Side-chain substitutions in a nanobody against a putative pterin-4-alpha-carbinolamine dehydratase

The target was a putative pterin-4-alpha-carbinolamine dehydratase from unclassified Actinomycetota: MATPLTPAQRAEFLAAHPAWSPAGEALERTIEFGDFAEAMAFVNRVALTAQALDHHPDIDIRGRRVTLGLITHSVGGLSAHDRTLAEAIDGFLAGKDPSVQAPP

The starting nanobody, numbered sequentially rather than by an antibody scheme, was: QVQLVESGGSLVQPGGSLRLSCAASGRTSSIIFMGWFRQAPGKEREFVAAIISSDGRINYADSAKGRFTLSRDNTKNTVYLQMNSLKPDDTAVYYCAALVIIPGRGYGDTEYYWGQGTQVTVSS

Computed backbone of the complex, before any changes:
Amino acid sequence: MATPLTPAQRAEFLAAHPAWSPAGEALERTIEFGDFAEAMAFVNRVALTAQALDHHPDIDIRGRRVTLGLITHSVGGLSAHDRTLAEAIDGFLAGKDPSVQAPP
Amino acid sequence: QVQLVESGGSLVQPGGSLRLSCAASGRTSSIIFMGWFRQAPGKEREFVAAIISSDGRINYADSAKGRFTLSRDNTKNTVYLQMNSLKPDDTAVYYCAALVIIPGRGYGDTEYYWGQGTQVTVSS
């Protein structure tokens, strides 16, 4: 069961992860890829990771633009699960390379 | 940075059991999760089971629930997948995987590390 982040924890998380923007109780990040194939490779890596973490983002795909939304619906806000998923996603993008490397 | 070595794959009859193991070495303190994926011929690699390092939570794919049990021996950085009631559809190469945080670039990069794979074949 997820425990919601306190307002202080949420603020601390946003300060540590500046690529994510508040959207009500959720967080959003939009990434523009070089083409559709790159966008889908990233989405597929996020999906693989979400399955392993048993925590799934909202995913909106508009051609080569992907918007991810993070929220834990059962608590109406953010939880540690969102933080873990955001860390993984930011790490995939940290080199400013939006492509997601497929497993071997 | 992290090396993963799997073992335990074999040929078994339907209804049989196998235990897979995966030992991690190297810089294992930054693992987000460790677990198992599998890939059958002609199919995409799919999630099987994982343990989350931060809280010890274990997640299973629907196909594994009730039949497979993941466990961890933290003193050896090893995870085990006990597979019971095996079916022909479980035939696949099973890969150990770890998602690892790599420090040193602002917030940090994350990277998947994969084992070489171990073949599980379930055949009458």
């Amino acid at each position: 069961m997820a425990t919601p982040l306190t307002p202080a924890q949420r603020a601390e998380f946003l300060a540590a992860h500046p690529a994510w923007s508040p959207a009500g109780e959720a967080l959003e990040r939009t990434i523009e890829f070089g083409d559709f194939a790159e966008a889908m490779a990233f989405v597929n890596r996020v999906a693989l990771t979400a399955q392993a973490l048993d925590h799934h983002p909202d995913i909106d795909i508009r051609g080569r633009r992907v918007t991810l939304g993070l929220i834990t619906h059962s608590v109406g806000g953010l939880s540690a699960h969102d933080r873990t998923l955001a860390e993984a996603i930011d790490g995939f993008l940290a080199g400013k390379d939006p492509s997601v490397q497929a497993p071997p | 940075q992290v090396q993963l070595v799997e073992s335990g794959g074999s040929l078994v009859q339907p209804g049989g059991s196998l235990r897979l193991s995966c030992a991690a070495s190297g810089r294992t303190s930054s693992i987000i999760f460790m677990g198992w994926f599998r890939q059958a011929p002609g199919k995409e690699r799919e999630f099987v089971a994982a343990i989350i390092s931060s809280d010890g939570r274990i997640n299973y794919a629907d196909s594994a629930k009730g039949r497979f049990t993941l466990s961890r021996d933290n003193t050896k950085n090893t995870v085990y997948l006990q597979m019971n009631s095996l079916k022909p559809d479980d035939t696949a190469v099973y890969y150990c995987a770890a998602l690892v945080i790599i420090p040193g670039r602002g917030y940090g990069d994350t990277e998947y590390y994969w084992g070489q794979g171990t073949q599980v074949t379930v055949s009458s």

All structures and effects on binding were predicted by computer, and none was measured.

Round 1. Binding-wise, the CDR3 variant Tyr107Phe + Thr110Asp was predicted to be impaired. Tyr107 had rested against target Ala16, His17 and Glu87, whereas phenylalanine only grazed Ala94 and Gly95. Thr110 had hydrogen-bonded to the target backbone at Ala88, Gly91 and Phe92, but aspartate found no lasting partner. A charge may suit that largely nonpolar patch poorly, although either substitution could have been responsible. The starting design remained the parent.

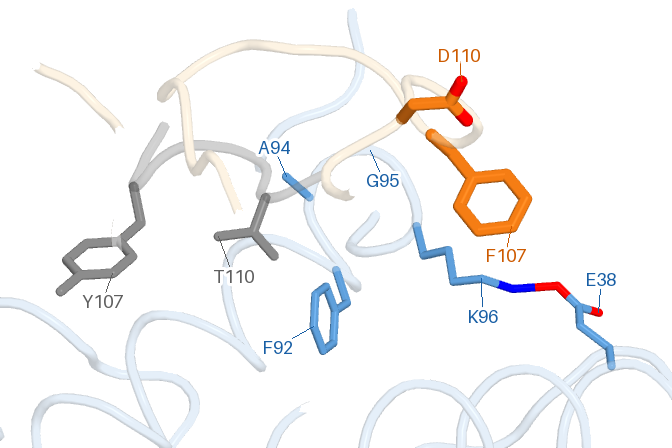
Tyr107Phe + Thr110Asp near target Phe92, Ala94 and Gly95, with the parent overlaid on the new pose, old side chains in gray, new ones in orange and target residues in blue. In every panel, a dashed line is a polar contact in that particular model; only those that persist from model to model count as bonds in the text.

Round 2. Predicted binding after Gly108Ser + Tyr112Leu, both in CDR3, was better than the parent's. Tyr112 had leaned on target Arg45 and Phe92 and hydrogen-bonded to Thr49. The smaller leucine only brushed these residues and Leu48, while Ser108 made no persistent contact. Binder Thr110 lost its backbone bond to target Gly91, but binder Phe33 gained packing against Thr49 and Leu53, perhaps reflecting a better overall fit. Both substitutions were carried forward.

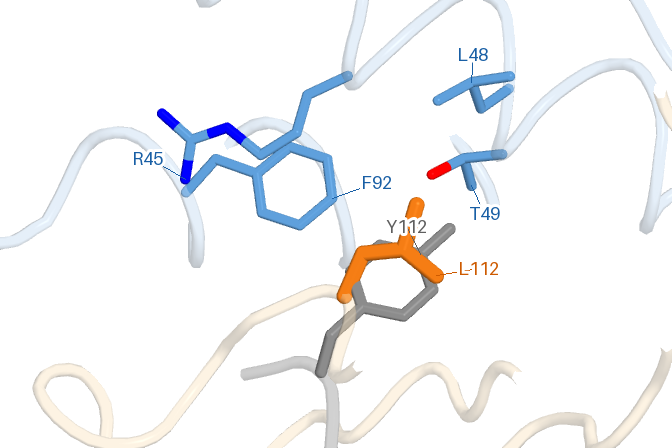
Tyr112Leu beside target Arg45, Leu48, Thr49 and Phe92.

Round 3. Once Asn59Glu + Tyr107Phe was made, binding was expected to be far poorer. In the parent, Asn59 of CDR2 hydrogen-bonded to the backbone of target Ala52 and lay against Asp54, while Tyr107 touched target Ala94. The variant could not be placed reliably. Glutamate lacks asparagine's hydrogen-bond donor and might be repelled by Asp54, though its effect was not isolated.

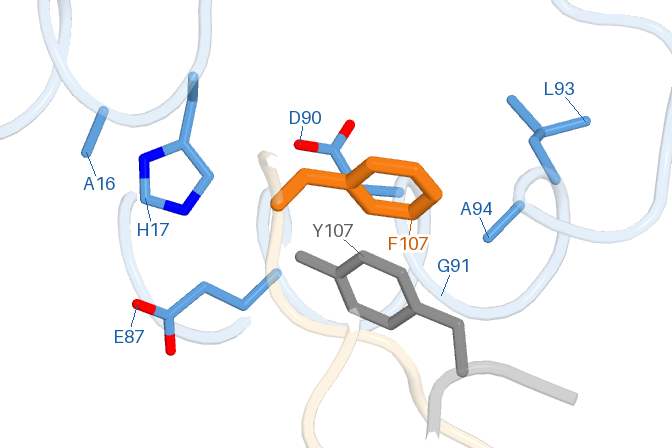
Tyr107Phe overlaid on the parent's pose, near target His17, Glu87 and Ala94.

Round 4. By the model's reckoning, the Ile101Tyr + Tyr107Asn variant was a weaker binder than the parent. In CDR3, position 101 lost its packing against target Ala88, and position 107 traded Ala94 for a glancing touch on Ala16. The binder shifted, and its Thr110 gained a hydrogen bond to the Ala88 backbone, which apparently did not make up for the lost packing.

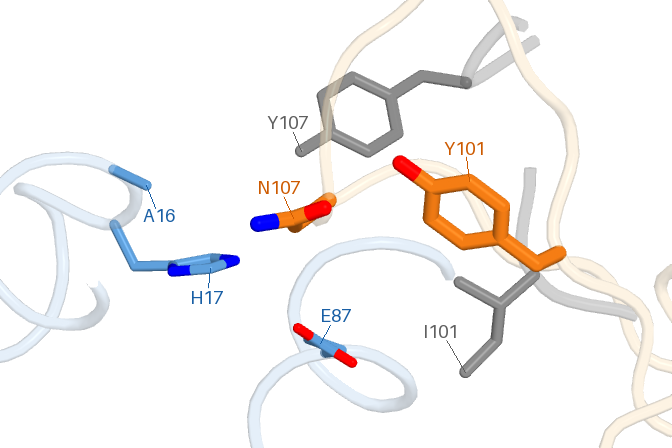
Ile101Tyr + Tyr107Asn near target Ala16, His17 and Glu87, with the parent overlaid on the new pose.

Round 5. With Arg57Ser + Asn59Phe in CDR2, the binder was predicted to grip the target far worse. Arg57 had only skimmed target Leu53 and His81, whereas Asn59 had bonded to the Ala52 backbone, which a phenyl ring cannot do. That made position 59 the likelier cause, but no dependable pose emerged to support the idea.

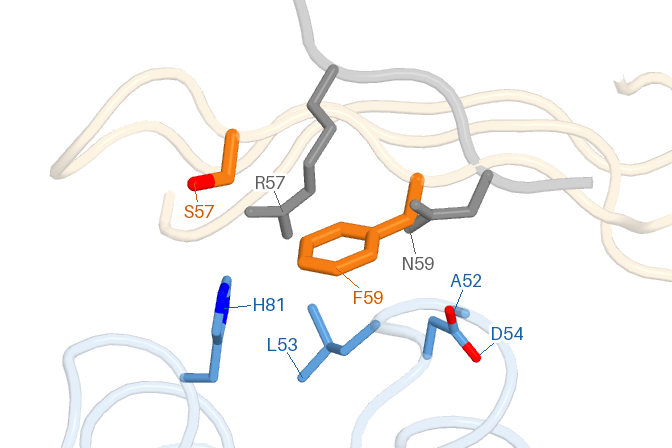
Arg57Ser + Asn59Phe with target Ala52, Leu53, Asp54 and His81.

Round 6. The computed verdict on Phe33Ile + Leu112Ile was greatly reduced binding. Phe33 of CDR1 had spanned target Thr49, Ala52 and Leu53, and isoleucine no longer reached Thr49. Ile112 settled against target Phe92 but gave up leucine's light touches on Arg45, Leu48 and Thr49. The missing ring or the new branching near the backbone may have mattered, although the contact changes were modest for so large a loss.

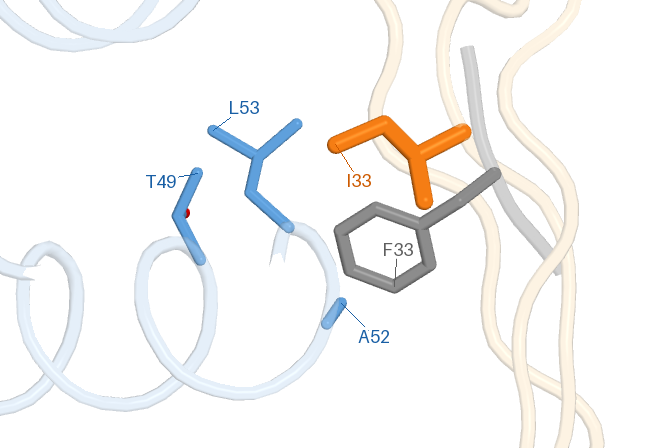
Phe33Ile with target Thr49, Ala52 and Leu53.

Round 7. In terms of predicted binding, the Ile101Val variant was improved. Isoleucine had contacted target Ala88, while valine, one carbon smaller, lay against both Glu87 and Ala88. The compact side chain seemed to sit better on this helix, at least with the loop as it then stood. This variant became the parent.

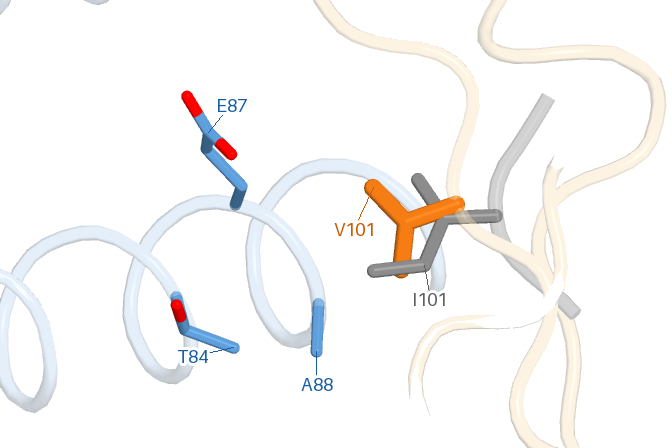
Ile101Val beside target Thr84, Glu87 and Ala88.

Round 8. Modelled binding after Ile32Thr + Val101His + Tyr107Gln + Leu112His was worse than the parent's. Position 32 in CDR1 stayed marginal, His101 kept target Glu87 but lost Ala88, and Gln107 let go of Gly91 and Ala94. His112 added contacts, including a hydrogen bond to target Thr49. As the pose moved, binder Phe33 left target Leu53, binder Leu99 left Ala88, and binder Glu111 lost its salt bridge to target Arg45. New hydrogen bonds, also formed by binder Thr110, apparently did not offset these losses.

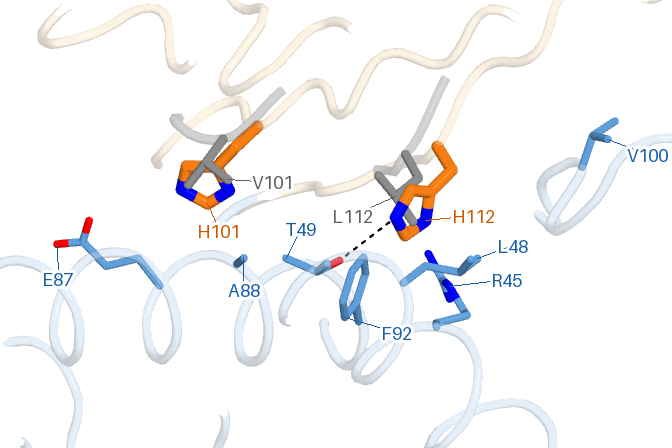
Val101His + Leu112His among target Arg45, Leu48, Thr49, Glu87, Ala88 and Phe92.

Round 9. When Val101Ile + Tyr107Lys was introduced, binding was expected to be poorer. Val101 had touched target Glu87 and Ala88, and Tyr107 had touched Gly91 and Ala94, but neither replacement held a contact. The binder moved, its Phe33 losing target Leu53 and its Leu99 losing Ala88, although its Thr110 gained contacts. The disturbance thus seemed to spread beyond the substituted sites.

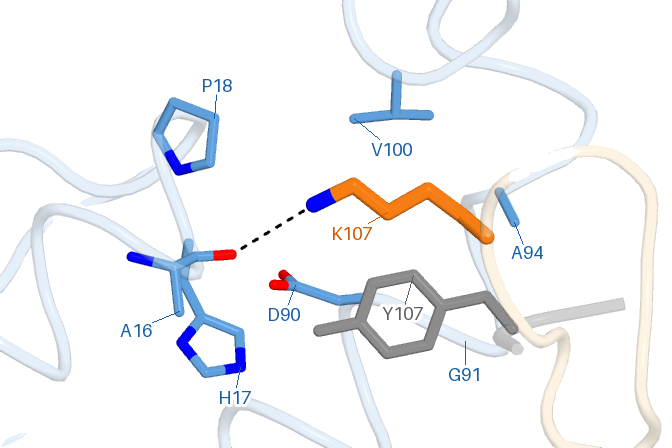
Tyr107Lys near target His17, Asp90, Gly91 and Ala94.

Round 10. The model rated the Ile32Val + Val101Ile + Ile102Ser + Glu111Asp variant a stronger binder than the parent. In CDR3, Glu111 had formed a salt bridge with target Arg45, and the shorter aspartate paired with Lys96 as well. The restored Ile101 reached target Thr84 in addition to Glu87 and Ala88. Position 32 still only grazed the target, position 102 stayed free of it, and binder Phe33 lost target Thr49. Added charge pairing and packing were plausible causes, but neither was isolated. All four substitutions were carried forward.

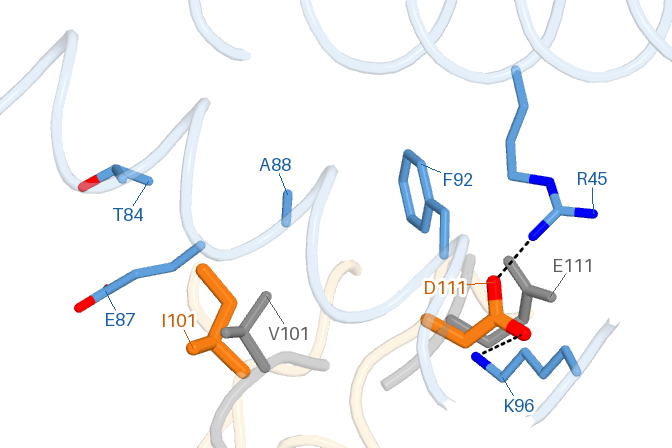
Val101Ile + Glu111Asp with target Arg45, Thr84, Glu87, Ala88 and Lys96.

Round 11. With Leu112Pro, the binder's modelled grip was far worse. Leucine had rested on target Phe92, and proline made no stable contact. Binder Leu99 also came away from target Ala88 and Phe92, and binder Ile101 from Thr84. Proline restricts the backbone and lacks an amide hydrogen, so it may have distorted CDR3 more widely.

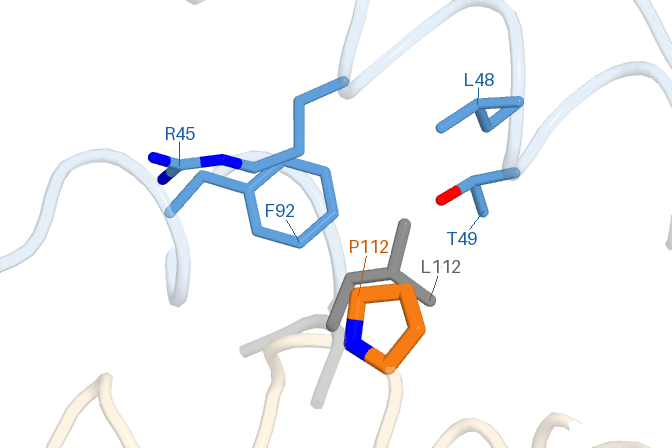
Leu112Pro beside target Arg45, Leu48, Thr49 and Phe92.

Round 12. The predicted verdict on Ile101Ser was reduced binding. Small, polar serine kept none of isoleucine's packing against target Thr84, Glu87 and Ala88. Binder Thr110 moved from target Gly91 onto Glu87 and Ala88, and binder Arg57 bonded to the backbone of target Leu53. These adjustments seemingly could not replace a nonpolar side chain at 101.

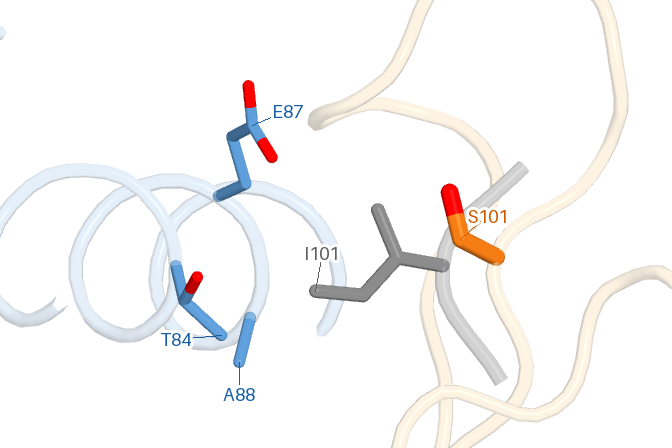
Ile101Ser beside target Thr84, Glu87 and Ala88.

Round 13. Binding-wise, the Phe33Gly + Leu112Thr variant was computed to be severely impaired. Phe33 had covered target Ala52 and Leu53, and Leu112 had met Phe92. No trustworthy arrangement was found for the variant. Stripping nonpolar surface from both sites was a likely reason, and glycine may also have loosened CDR1.

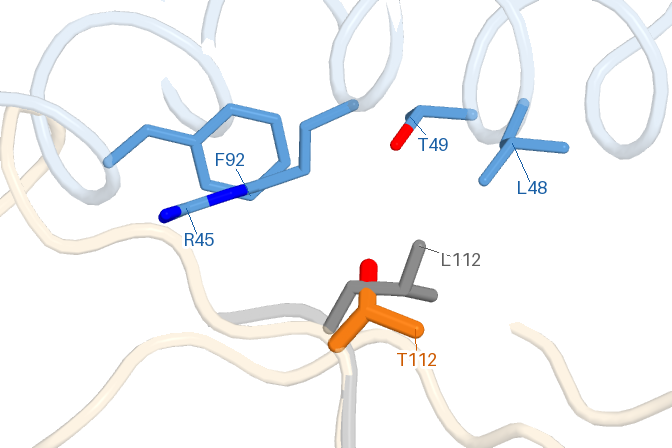
Leu112Thr overlaid on the parent's pose, with target Arg45, Leu48, Thr49 and Phe92.

Round 14. Predicted binding after Asn59Phe was far worse than the parent's. Asparagine had bonded to the backbone of target Ala52 and lain against Asp54, and the variant's position on the target was uncertain. Unlike round 5, this round isolated the substitution. A bulky ring unable to supply that hydrogen bond probably fitted this polar site badly.

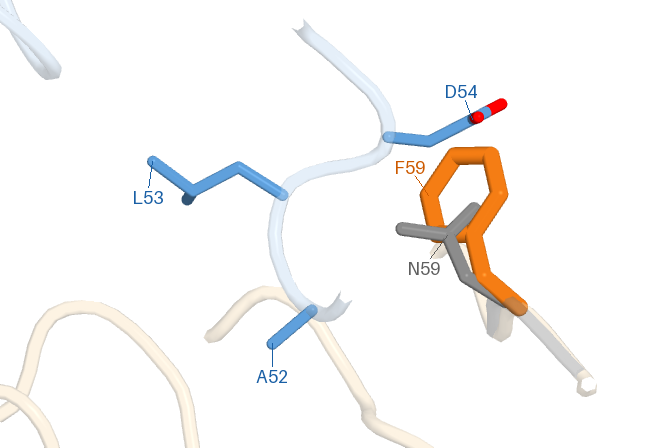
Asn59Phe overlaid on the parent's pose, with target Ala52, Leu53 and Asp54.

Round 15. Once Tyr107His was made, binding was expected to be comparable. In this parent, Tyr107 hydrogen-bonded to target His17 and Glu87 and also touched Asp90, whereas histidine simply lay against Gly91. Tyrosine's hydrogen bonds therefore seemed dispensable, perhaps because water competes well for exposed polar groups. The parent was retained.

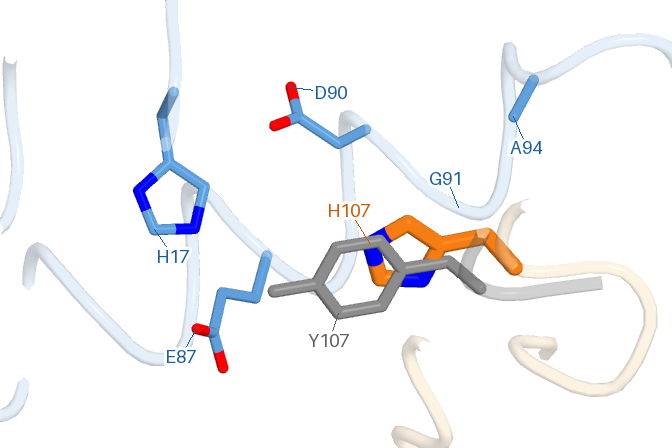
Tyr107His near target His17, Glu87, Asp90 and Gly91.

Round 16. By the model's reckoning, the Leu112Phe variant was a much weaker binder than the parent. Leucine had contacted target Phe92, and the ring reached Arg45, Leu48 and Thr49 too. The binder's own framework Arg45 and Trp114 also gained contact with target Pro103. These gains did not explain the result, a reminder that a more extensive interface need not be a better one.

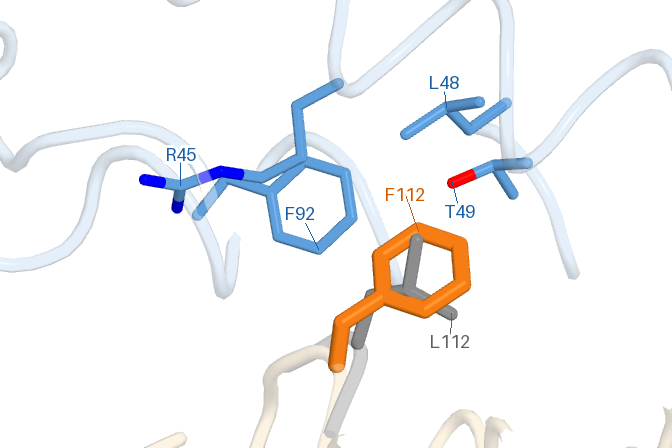
Leu112Phe beside target Arg45, Leu48, Thr49 and Phe92.

Round 17. With Ala50Thr + Leu99Met, the binder was predicted to hold the target less well. Thr50 in CDR2 kept alanine's contact with target Ala52 and added a hydrogen bond to its backbone, and framework Phe37 of the binder also reached Ala52. Met99 in CDR3 touched target Ala88 and Phe92, as leucine had. The contacts offered no explanation, though crowding or methionine's flexibility may have carried a cost.

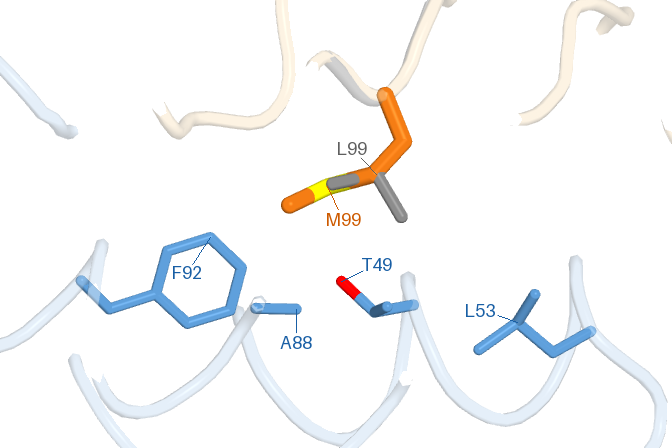
Leu99Met among target Thr49, Leu53, Ala88 and Phe92.

Round 18. The model's verdict on Leu99Ile + Tyr107Gly was sharply reduced binding. Leu99 had sat against target Ala88 and Phe92, and Tyr107 against His17, Glu87 and Asp90. The variant yielded no reliable complex. Altered branching at 99 could have spoiled the fit, or glycine could have made CDR3 too mobile, and the two effects were not separated.

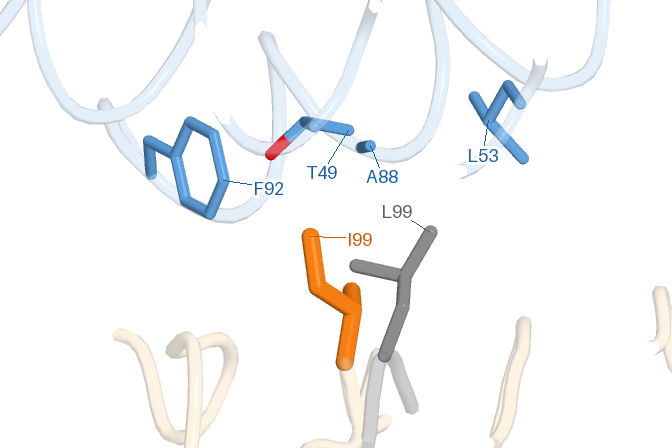
Leu99Ile among target Thr49, Leu53, Ala88 and Phe92.

The best design overall came from round 10 and was predicted to bind far better than the starting nanobody, with a confidently modelled interface. It carried Ile32Val + Ile102Ser + Gly108Ser + Glu111Asp + Tyr112Leu, position 101 having returned to isoleucine.

Its sequence was: QVQLVESGGSLVQPGGSLRLSCAASGRTSSIVFMGWFRQAPGKEREFVAAIISSDGRINYADSAKGRFTLSRDNTKNTVYLQMNSLKPDDTAVYYCAALVISPGRGYSDTDLYWGQGTQVTVSS

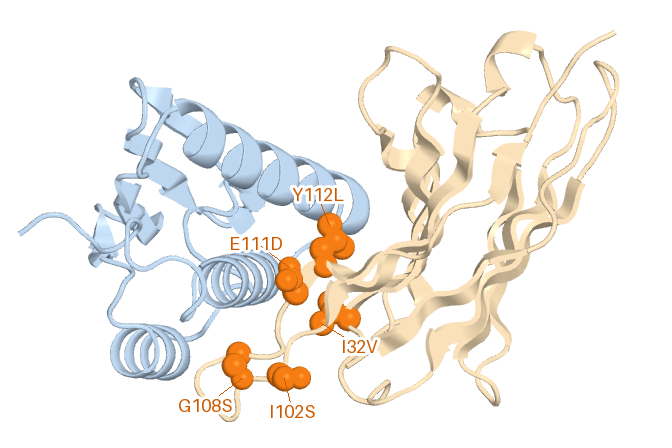
The whole final complex, with the target in pale blue, the binder in pale orange and side chains that differ from the start as orange spheres.

The predictions favored a binder that laid well-fitted nonpolar side chains across two helical stretches of the target. Binder Phe33, Ala50 and Ile52, with framework Phe37, Phe47 and Trp114, covered target Leu48, Gln51, Ala52 and Leu53. Of these, only Phe33 and Ala50 were varied, never alone and never with a predicted gain. Binder Leu99, Ile101, Thr110 and Leu112 covered the stretch from target Thr84 to Phe92. Leucine was favored at 112 and, less certainly, at 99, while 101 suited valine or isoleucine, apparently depending on its neighbors.

Among polar residues, the predictions favored Asn59 bonding to the backbone of target Ala52. The best design also placed Asp111 against target Arg45 and Lys96, although its separate contribution was untested. Position 107 accepted histidine as well as tyrosine, and its other replacements appeared only in combinations that fared worse.

The clearest things to avoid, according to the predictions, were phenylalanine at 59, serine at 101, and proline or phenylalanine at 112. Against this target, side-chain shape appeared to matter more than simply adding contacts or hydrogen bonds.